The target is Immunity protein 70, with the sequence: MAVGLKVKFNWYQIGESELLYSFFSTIAYNLENNIWGSKFPTIMIDLYQGKVDVDKLQFVEQELQTIRNELSLLPVNKLIWNIDDLSKMPPWGTNISKDIRNLSDYYVTSDGNNLLDVLFKAINKAKELKSYLEISSI

The starting design is a minibinder of 92 residues: MLKFSSSMDEHRLYDEELGTEFVITAGNGPLIFDIDGERYVAEEVYEVDELVEMLRQIKSDGYLSEDAAEQIIDALNLDDEDAEAVRAILDE

Predicted starting complex, target first:
């Protein structure tokens, strides 16, 4: 299933839901000691459930800044494709671009953008428009 | 009520005043405007009010001039009443 971020009328493409779940899985496993939402509740609970209300946009941004910094310190082999089955691997296996050096660079949207950059762009638009941010498909 | 062909319609427009390219996708699904790398989506397009609200946001983002508005009116084949609703945005 293909998903994206929606802020009022703006749409920001992500791609397959499995890629997005891997992003959450990698955070939960590596940064939250496999205790989902324990360190980044606005990302891992509110956004994961599909909506970040206006009053939480500042918190989701702060959490995402920390996530980016911590992921940048982790090698790509710390990727978790699916936290519910650690044997699962991405469709491309371990064969990835040499330009991807750490986990902050690993997640790329279907239209070729860094997922973290796209998330920040959508959060900033939501703050500008004073609107909630949601995950949806079109 | 806006009516589109059951076939996919894609309209490519160029706003000479702002120097921006519009790609408008209209059909049985959502109305999609791709403008200079930004994507806008209106899911309930059978009402002109939804189009008008999306165009208000596009204007607020700096992407709507009279040139673009007239081309949008023509591309979407809006009747006189709906066209005037779109033109009214420019005076806000």

The site combines a strand of the target, the loop leading into it and a nearby helical surface. The binder's fourth strand lies along the target, with backbone hydrogen bonds from binder Arg39 to target Trp11 and from binder Val41 to target Phe9. Both of these binder residues also rest against target Trp11, and Val41 reaches target Ile138. The target's Phe9 is surrounded by binder side chains: Tyr40 and Ala42 from the fourth strand, and Glu50, Glu53, Met54 and Gln57 from the first helix. Next to it, target Asn10 touches binder Tyr40 and forms a hydrogen bond with binder Gln57.

Salt bridges border this patch, joining binder Glu38 to target Lys121, binder Glu43 to target Lys6, and binder Asp61 to target Lys125. Asp61 also lies near a charge of its own sign, the target's Glu128.

All the complexes described here are computed models, and every binding outcome is a prediction drawn from them, with nothing measured. Each step alters the working design, meaning the best binder so far, and is judged against it.

The first step changes glutamate 38 to isoleucine, glutamate 43 to alanine and methionine 54 to glutamine, and is predicted to be severely damaging. The variant cannot be placed reliably on the target, so only the old contacts offer clues. Isoleucine and alanine cannot keep the salt bridges to target Lys121 and Lys6, and glutamine puts a polar amide where methionine gave target Phe9 a hydrophobic surface. Any of these could contribute, and the starting design is retained.

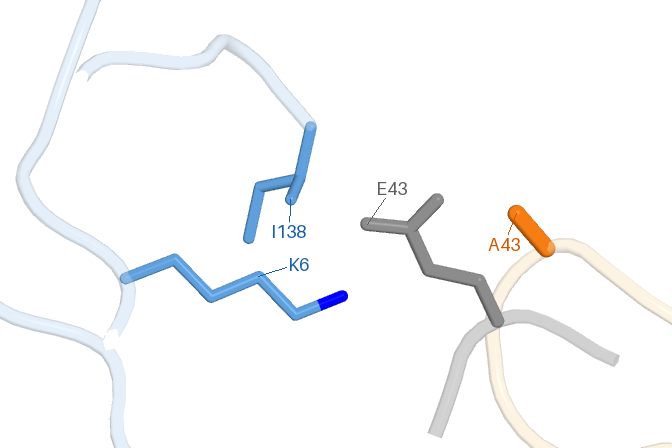
Glutamate 43 to alanine, with the variant laid onto the earlier design's pose, the old side chain in gray, the new one in orange and target Lys6 and Ile138 in blue. Throughout, dashed lines are the polar contacts of just the one model drawn; the text counts only contacts that most of the models share.

Changing threonine 20 to lysine is predicted to boost binding. This position, in the binder's second strand, has no lasting contact with the target as either residue. Elsewhere, binder Arg39 gains a hydrogen bond to target Gln13, so the benefit may be indirect, although the contacts do not show how the lysine would bring this about. Lys20 joins the working design.

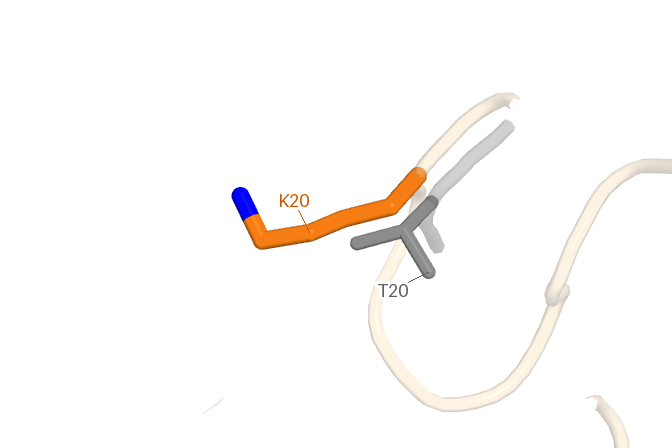
Threonine 20 to lysine, with no target residue near enough to be drawn.

Next comes phenylalanine 4 to leucine, and predicted affinity falls. Neither side chain engages the target from this binder loop, but the hydrogen bond between binder Arg39 and target Gln13 disappears. The aromatic ring may support the binder's own structure in a way the smaller leucine cannot. Phe4 stays.

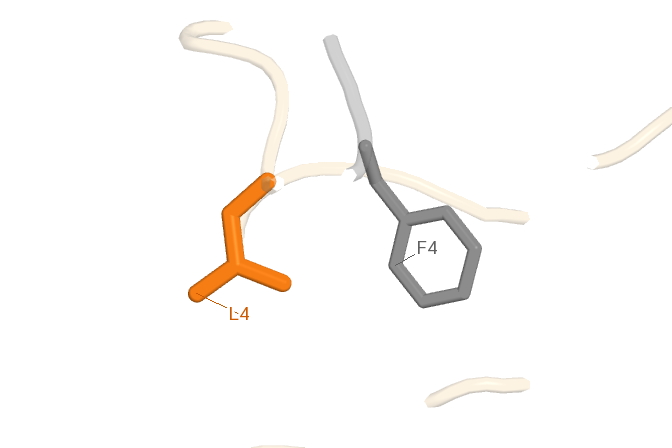
Phenylalanine 4 to leucine, with no target residue in range.

The following step combines glutamate 38 to methionine, alanine 42 to valine and glutamate 53 to lysine. The predicted effect is strongly negative, and no trustworthy bound arrangement emerges. Methionine lacks the charge that pairs with target Lys121. Beside target Phe9, valine adds a branched side chain where there was only a methyl group, and lysine reverses a charge. Lost attraction and crowding are both plausible causes, but this step cannot separate them, and all three changes are dropped.

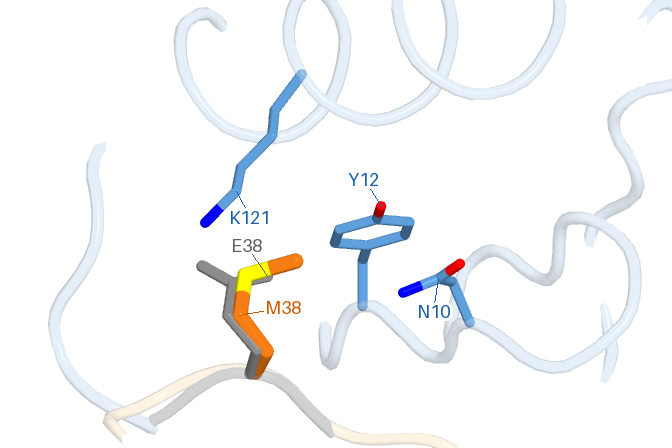
Glutamate 38 to methionine, superimposed on the earlier pose beside target Asn10, Tyr12 and Lys121.

With arginine 39 to glutamine, glutamate 53 to aspartate and aspartate 61 to asparagine, the design comes out far behind in the prediction. Its position on the target becomes uncertain. These changes look mild, yet each removes something: the long arginine that lies against target Trp11 and bonds to Gln13, some of the reach toward target Phe9, and the charge that pairs with target Lys125. Similar residues need not be interchangeable at an interface, and the working design stays as it is.

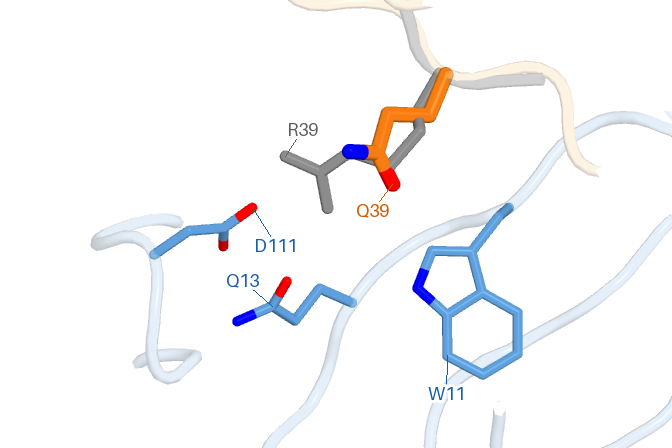
Arginine 39 to glutamine, overlaid on the earlier pose with target Trp11, Gln13 and Asp111.

Changing methionine 1 to serine, glutamate 50 to leucine and alanine 68 to isoleucine is predicted to be advantageous. Of these positions, only 50 touches the target, lying against Phe9 both before and after. Leucine offers that ring a nonpolar neighbor and avoids the cost of shielding a carboxylate from water. This is an appealing explanation, but Ser1 at the start of the binder and Ile68 in its second helix arrive at the same time and may share the credit.

The gain comes even though binder Arg39 loses its hydrogen bond to target Gln13 and binder Tyr40 loses contact with target Phe9, which suggests that neither interaction is essential. All three changes are carried forward alongside Lys20.

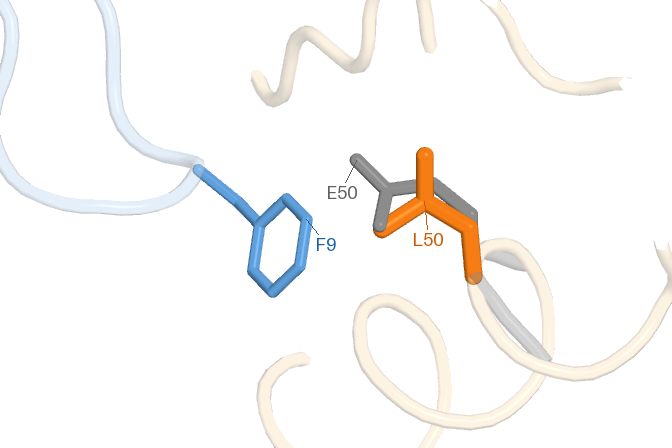
Glutamate 50 to leucine, next to target Phe9.

The next step makes three changes: arginine 39 to leucine, valine 41 to tryptophan and glutamine 57 to phenylalanine. Predicted affinity falls sharply. The backbone hydrogen bonds survive, and Leu39 still lies against target Trp11. Trp41 adds contact with target Lys6, Phe57 spreads across target Lys8, Phe9, Asn10 and Leu129, and binder Tyr40 returns to target Phe9.

However, the hydrogen bond to target Asn10 is gone, as is the salt bridge from binder Glu38 to target Lys121, and binder Asp61 is no longer close to target Glu128. The bulky rings may shift the binder enough to disturb its polar pairings. More contact does not ensure a better fit, and the changes are discarded.

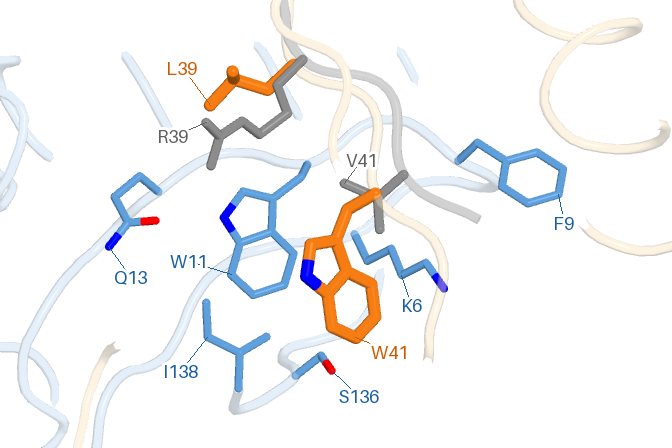
Valine 41 to tryptophan and arginine 39 to leucine, among target residues including Lys6, Phe9, Trp11 and Ile138.

On its own, glutamine 57 to methionine is predicted to diminish binding. Methionine keeps the contact with target Phe9 and also reaches target Lys8 and Leu129, but it has no amide to hydrogen-bond with target Asn10. Since the two side chains are similar in size, the likely lesson is that this polar bond is worth more than the added packing. Gln57 is kept.

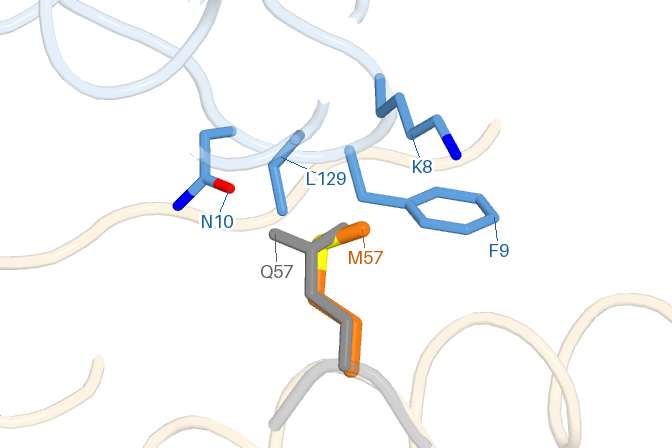
Glutamine 57 to methionine, with target Lys8, Phe9, Asn10 and Leu129.

Aspartate 79 to serine is predicted to be tolerated, with essentially no difference in binding. The residue sits in a binder loop and makes no persistent contact with the target in either form, so its charge seems to matter little. With nothing gained, the working design keeps Asp79.

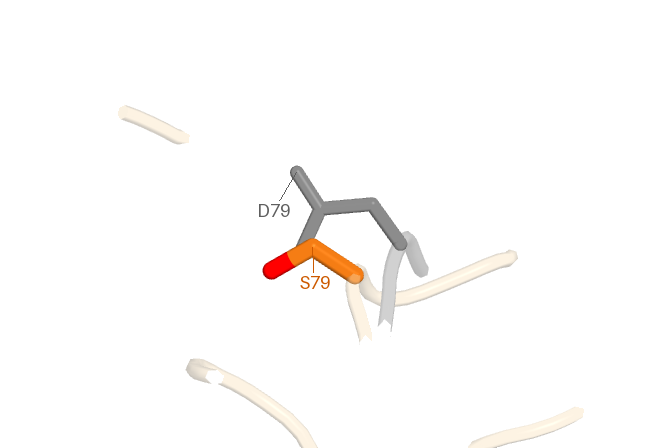
Aspartate 79 to serine, with no target residue close enough to show.

Leucine 2 to isoleucine comes out about level in the prediction. This exchanges hydrophobic side chains of equal size in the binder's opening loop, where neither holds on to the target. Leu2 remains.

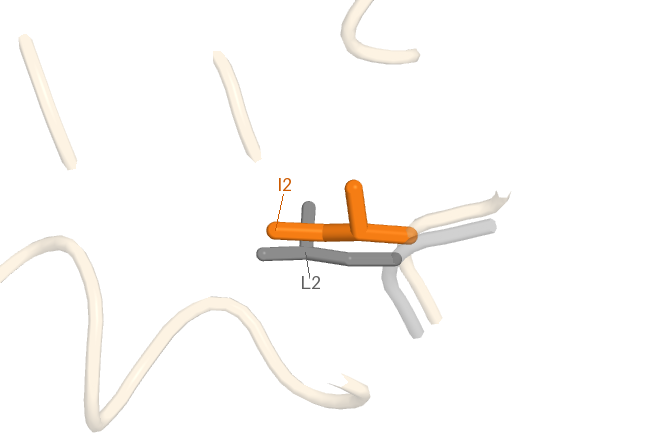
Leucine 2 to isoleucine, with no target residue within drawing distance.

Together, glutamate 38 to arginine, leucine 50 to phenylalanine and aspartate 61 to tyrosine are predicted to be highly damaging. The model yields no dependable complex. In the working design, binder Glu38 and Asp61 pair with target Lys121 and Lys125, so arginine would face a like charge and tyrosine would offer no charge at all. Phenylalanine may also be too bulky for the place leucine occupies beside target Phe9. The share of each is unknown, and none is adopted.

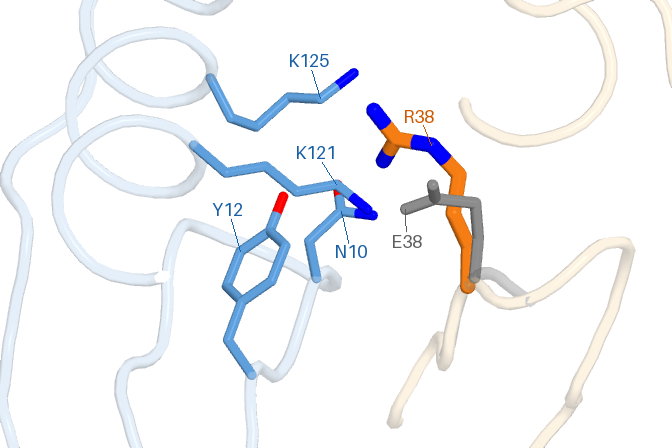
Glutamate 38 to arginine, placed on the earlier pose near target Asn10, Tyr12, Lys121 and Lys125.

When the change is phenylalanine 33 to methionine, predicted affinity rises. Position 33 lies in the binder's third strand and has no stable contact with the target before or after, but binder Tyr40 regains its contact with target Phe9. A flexible methionine in place of a rigid ring may let the fourth strand settle more comfortably, though that is only an inference. Met33 enters the working design.

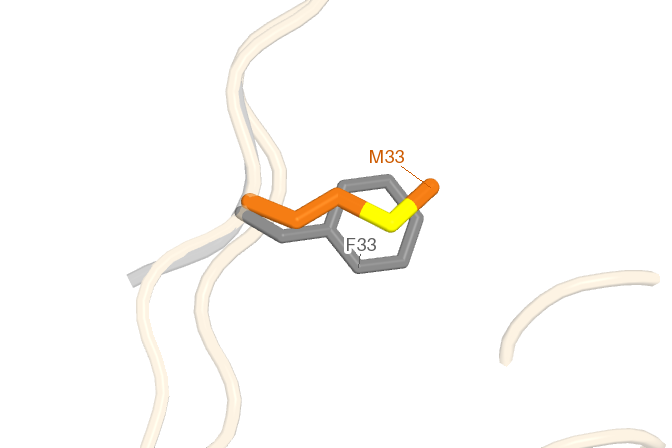
Phenylalanine 33 to methionine, with no target residue near enough to appear.

Alanine 42 to lysine has a large negative predicted effect. This one change is enough to leave the binder without a well-defined position on the target. Alanine's methyl group sits against target Phe9, right beside the backbone pairing made by binder Val41. A long, charged lysine probably does not fit there, and it may also be repelled by the nearby target Lys6. Ala42 stays.

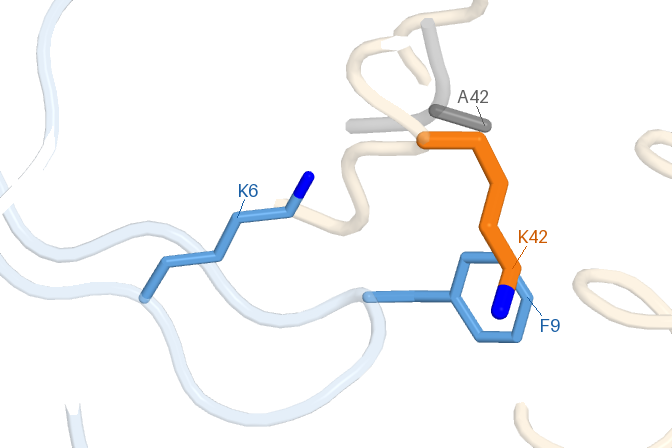
Alanine 42 to lysine, overlaid on the earlier pose with target Lys6 and Phe9.

Glutamate 38 to tyrosine comes out behind in the prediction. The salt bridge to target Lys121 is lost, and the tyrosine finds no lasting contact to replace it. Earlier steps altered this position only in combination, so this is more direct evidence that the acid is useful. The loss is smaller than in those combinations, which hints that their other changes, or the particular replacements at 38, did further harm. Glu38 is retained.

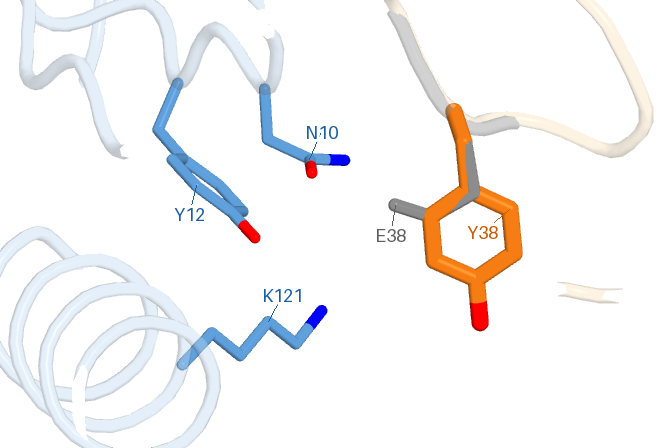
Glutamate 38 to tyrosine, beside target Asn10, Tyr12 and Lys121.

Another step joins arginine 39 to tyrosine, glutamate 53 to glutamine and glutamine 57 to leucine, and is predicted to diminish binding greatly. Much of the interface looks the same: Tyr39 keeps the backbone bond and packing with target Trp11, and Gln53 still touches target Phe9. Leu57 meets target Phe9 and Leu129 but gives up the hydrogen bond to target Asn10. These contacts alone do not account for so large a drop. The working design is unchanged.

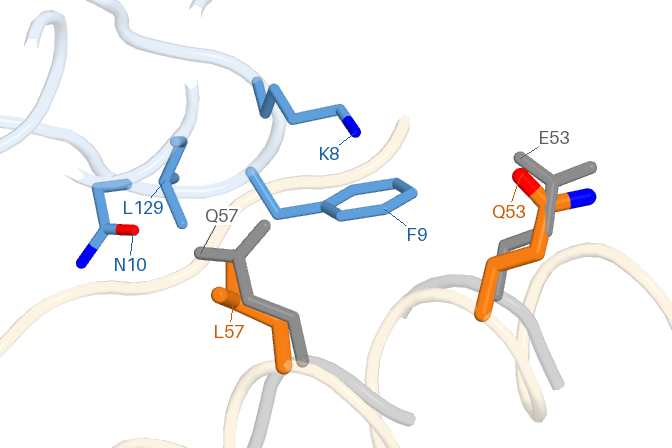
Glutamine 57 to leucine and glutamate 53 to glutamine, with target Lys8, Phe9, Asn10 and Leu129.

Taken alone, glutamine 57 to leucine is predicted to be damaging, though less so than the triple change. Leucine again gains target Leu129 at the expense of the bond to target Asn10, much as methionine did. The comparison suggests that the changes at binder positions 39 and 53, singly or together, added to the previous loss despite keeping their contacts. Gln57 stays in place.

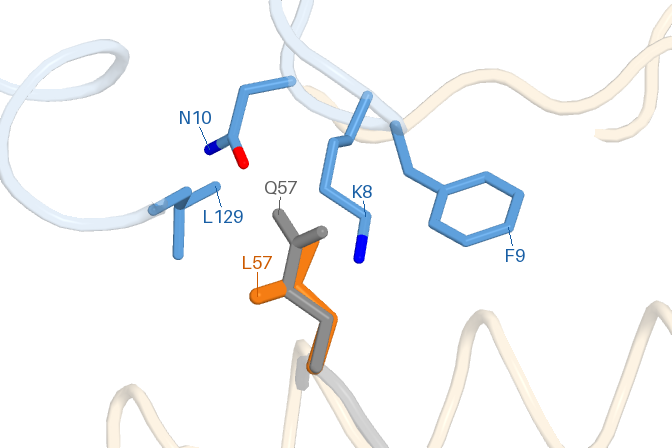
Glutamine 57 to leucine, shown against target Lys8, Phe9, Asn10 and Leu129.

With arginine 39 to methionine, glutamate 53 to aspartate and aspartate 61 to arginine, predicted affinity falls steeply. No reliable placement is found, so the new contacts are unknown. Arginine at 61 might suit target Glu128, but it would also confront target Lys125, the former salt-bridge partner. The other changes alter the side chains lying against target Trp11 and Phe9. These same three positions fared badly together before, and neither step isolates the cause. The changes are set aside.

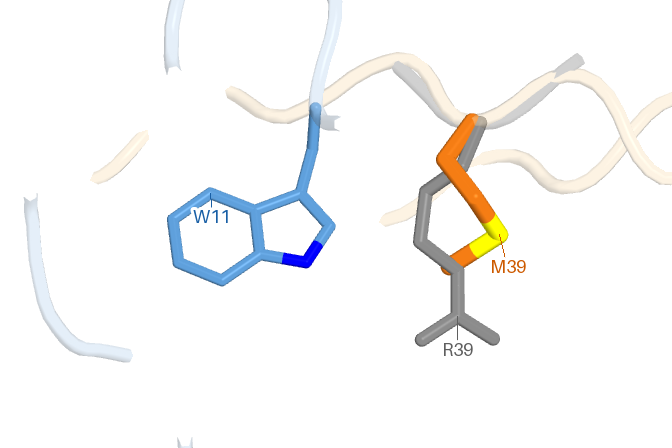
Arginine 39 to methionine, superimposed on the earlier pose next to target Trp11.

For glutamate 43 to tryptophan, the predicted effect is negative. This binder loop residue began with a salt bridge to target Lys6, but in the working design it only grazes target Lys6, Ser137 and Ile138. Tryptophan makes fuller contact, lying against target Lys6, Trp11 and Ile138, so the contacts do not readily explain the loss. The ring may be awkward to accommodate, or the glutamate may still supply some attraction at a distance. Glu43 is kept.

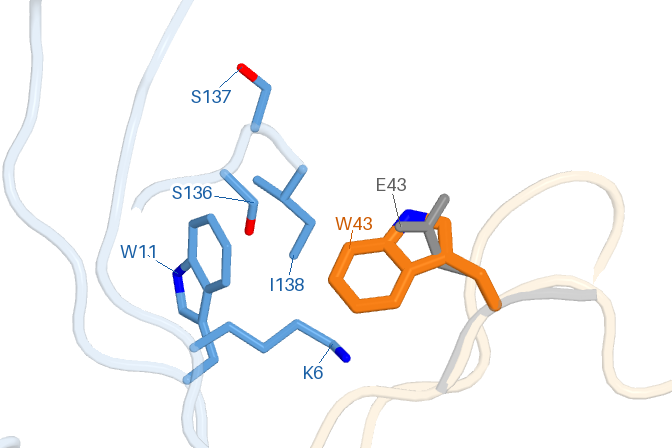
Glutamate 43 to tryptophan, with target Lys6, Trp11, Ser136, Ser137 and Ile138.

The best design overall carries methionine 1 to serine, threonine 20 to lysine, phenylalanine 33 to methionine, glutamate 50 to leucine and alanine 68 to isoleucine. It comes out far ahead of the starting design in the prediction, and its interface is modeled with confidence.

Its sequence is: SLKFSSSMDEHRLYDEELGKEFVITAGNGPLIMDIDGERYVAEEVYEVDLLVEMLRQIKSDGYLSEDIAEQIIDALNLDDEDAEAVRAILDE

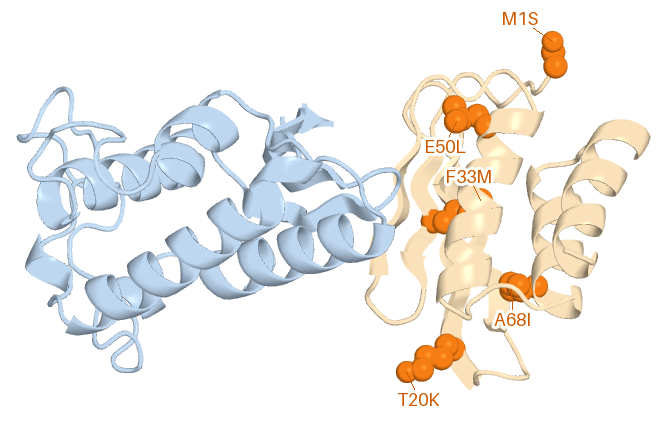
The whole final complex, with the target in pale blue, the binder in pale orange and the side chains that differ from the start as orange spheres.

Against this target, the predictions favor a binder whose strand pairs with the backbone of target Phe9 and Trp11, here through Arg39 and Val41, and whose side chains fit closely around the Phe9 ring. That enclosure uses binder Tyr40, a small Ala42, hydrophobic Leu50 and Met54, and the side chains of Glu53 and Gln57. Single changes give the clearest support for alanine at 42, for a glutamine at 57 that can hydrogen-bond to target Asn10, and for an acid at 38 facing target Lys121. An acid at 61 facing target Lys125 also appears favored, but the evidence there, as at binder positions 39, 41, 50, 53 and 54, comes only from combined changes.

The predictions disfavor a long, charged residue at binder position 42, hydrophobic replacements at 57, tryptophan at 43, and removing or reversing the negative charges that face the target's helical lysines. Extra bulk that costs a polar bond repeatedly fares poorly. What they favor is keeping those polar bonds, giving target Phe9 a snug and largely nonpolar setting, and seeking further gains at binder positions outside the contact surface, such as 20 and 33.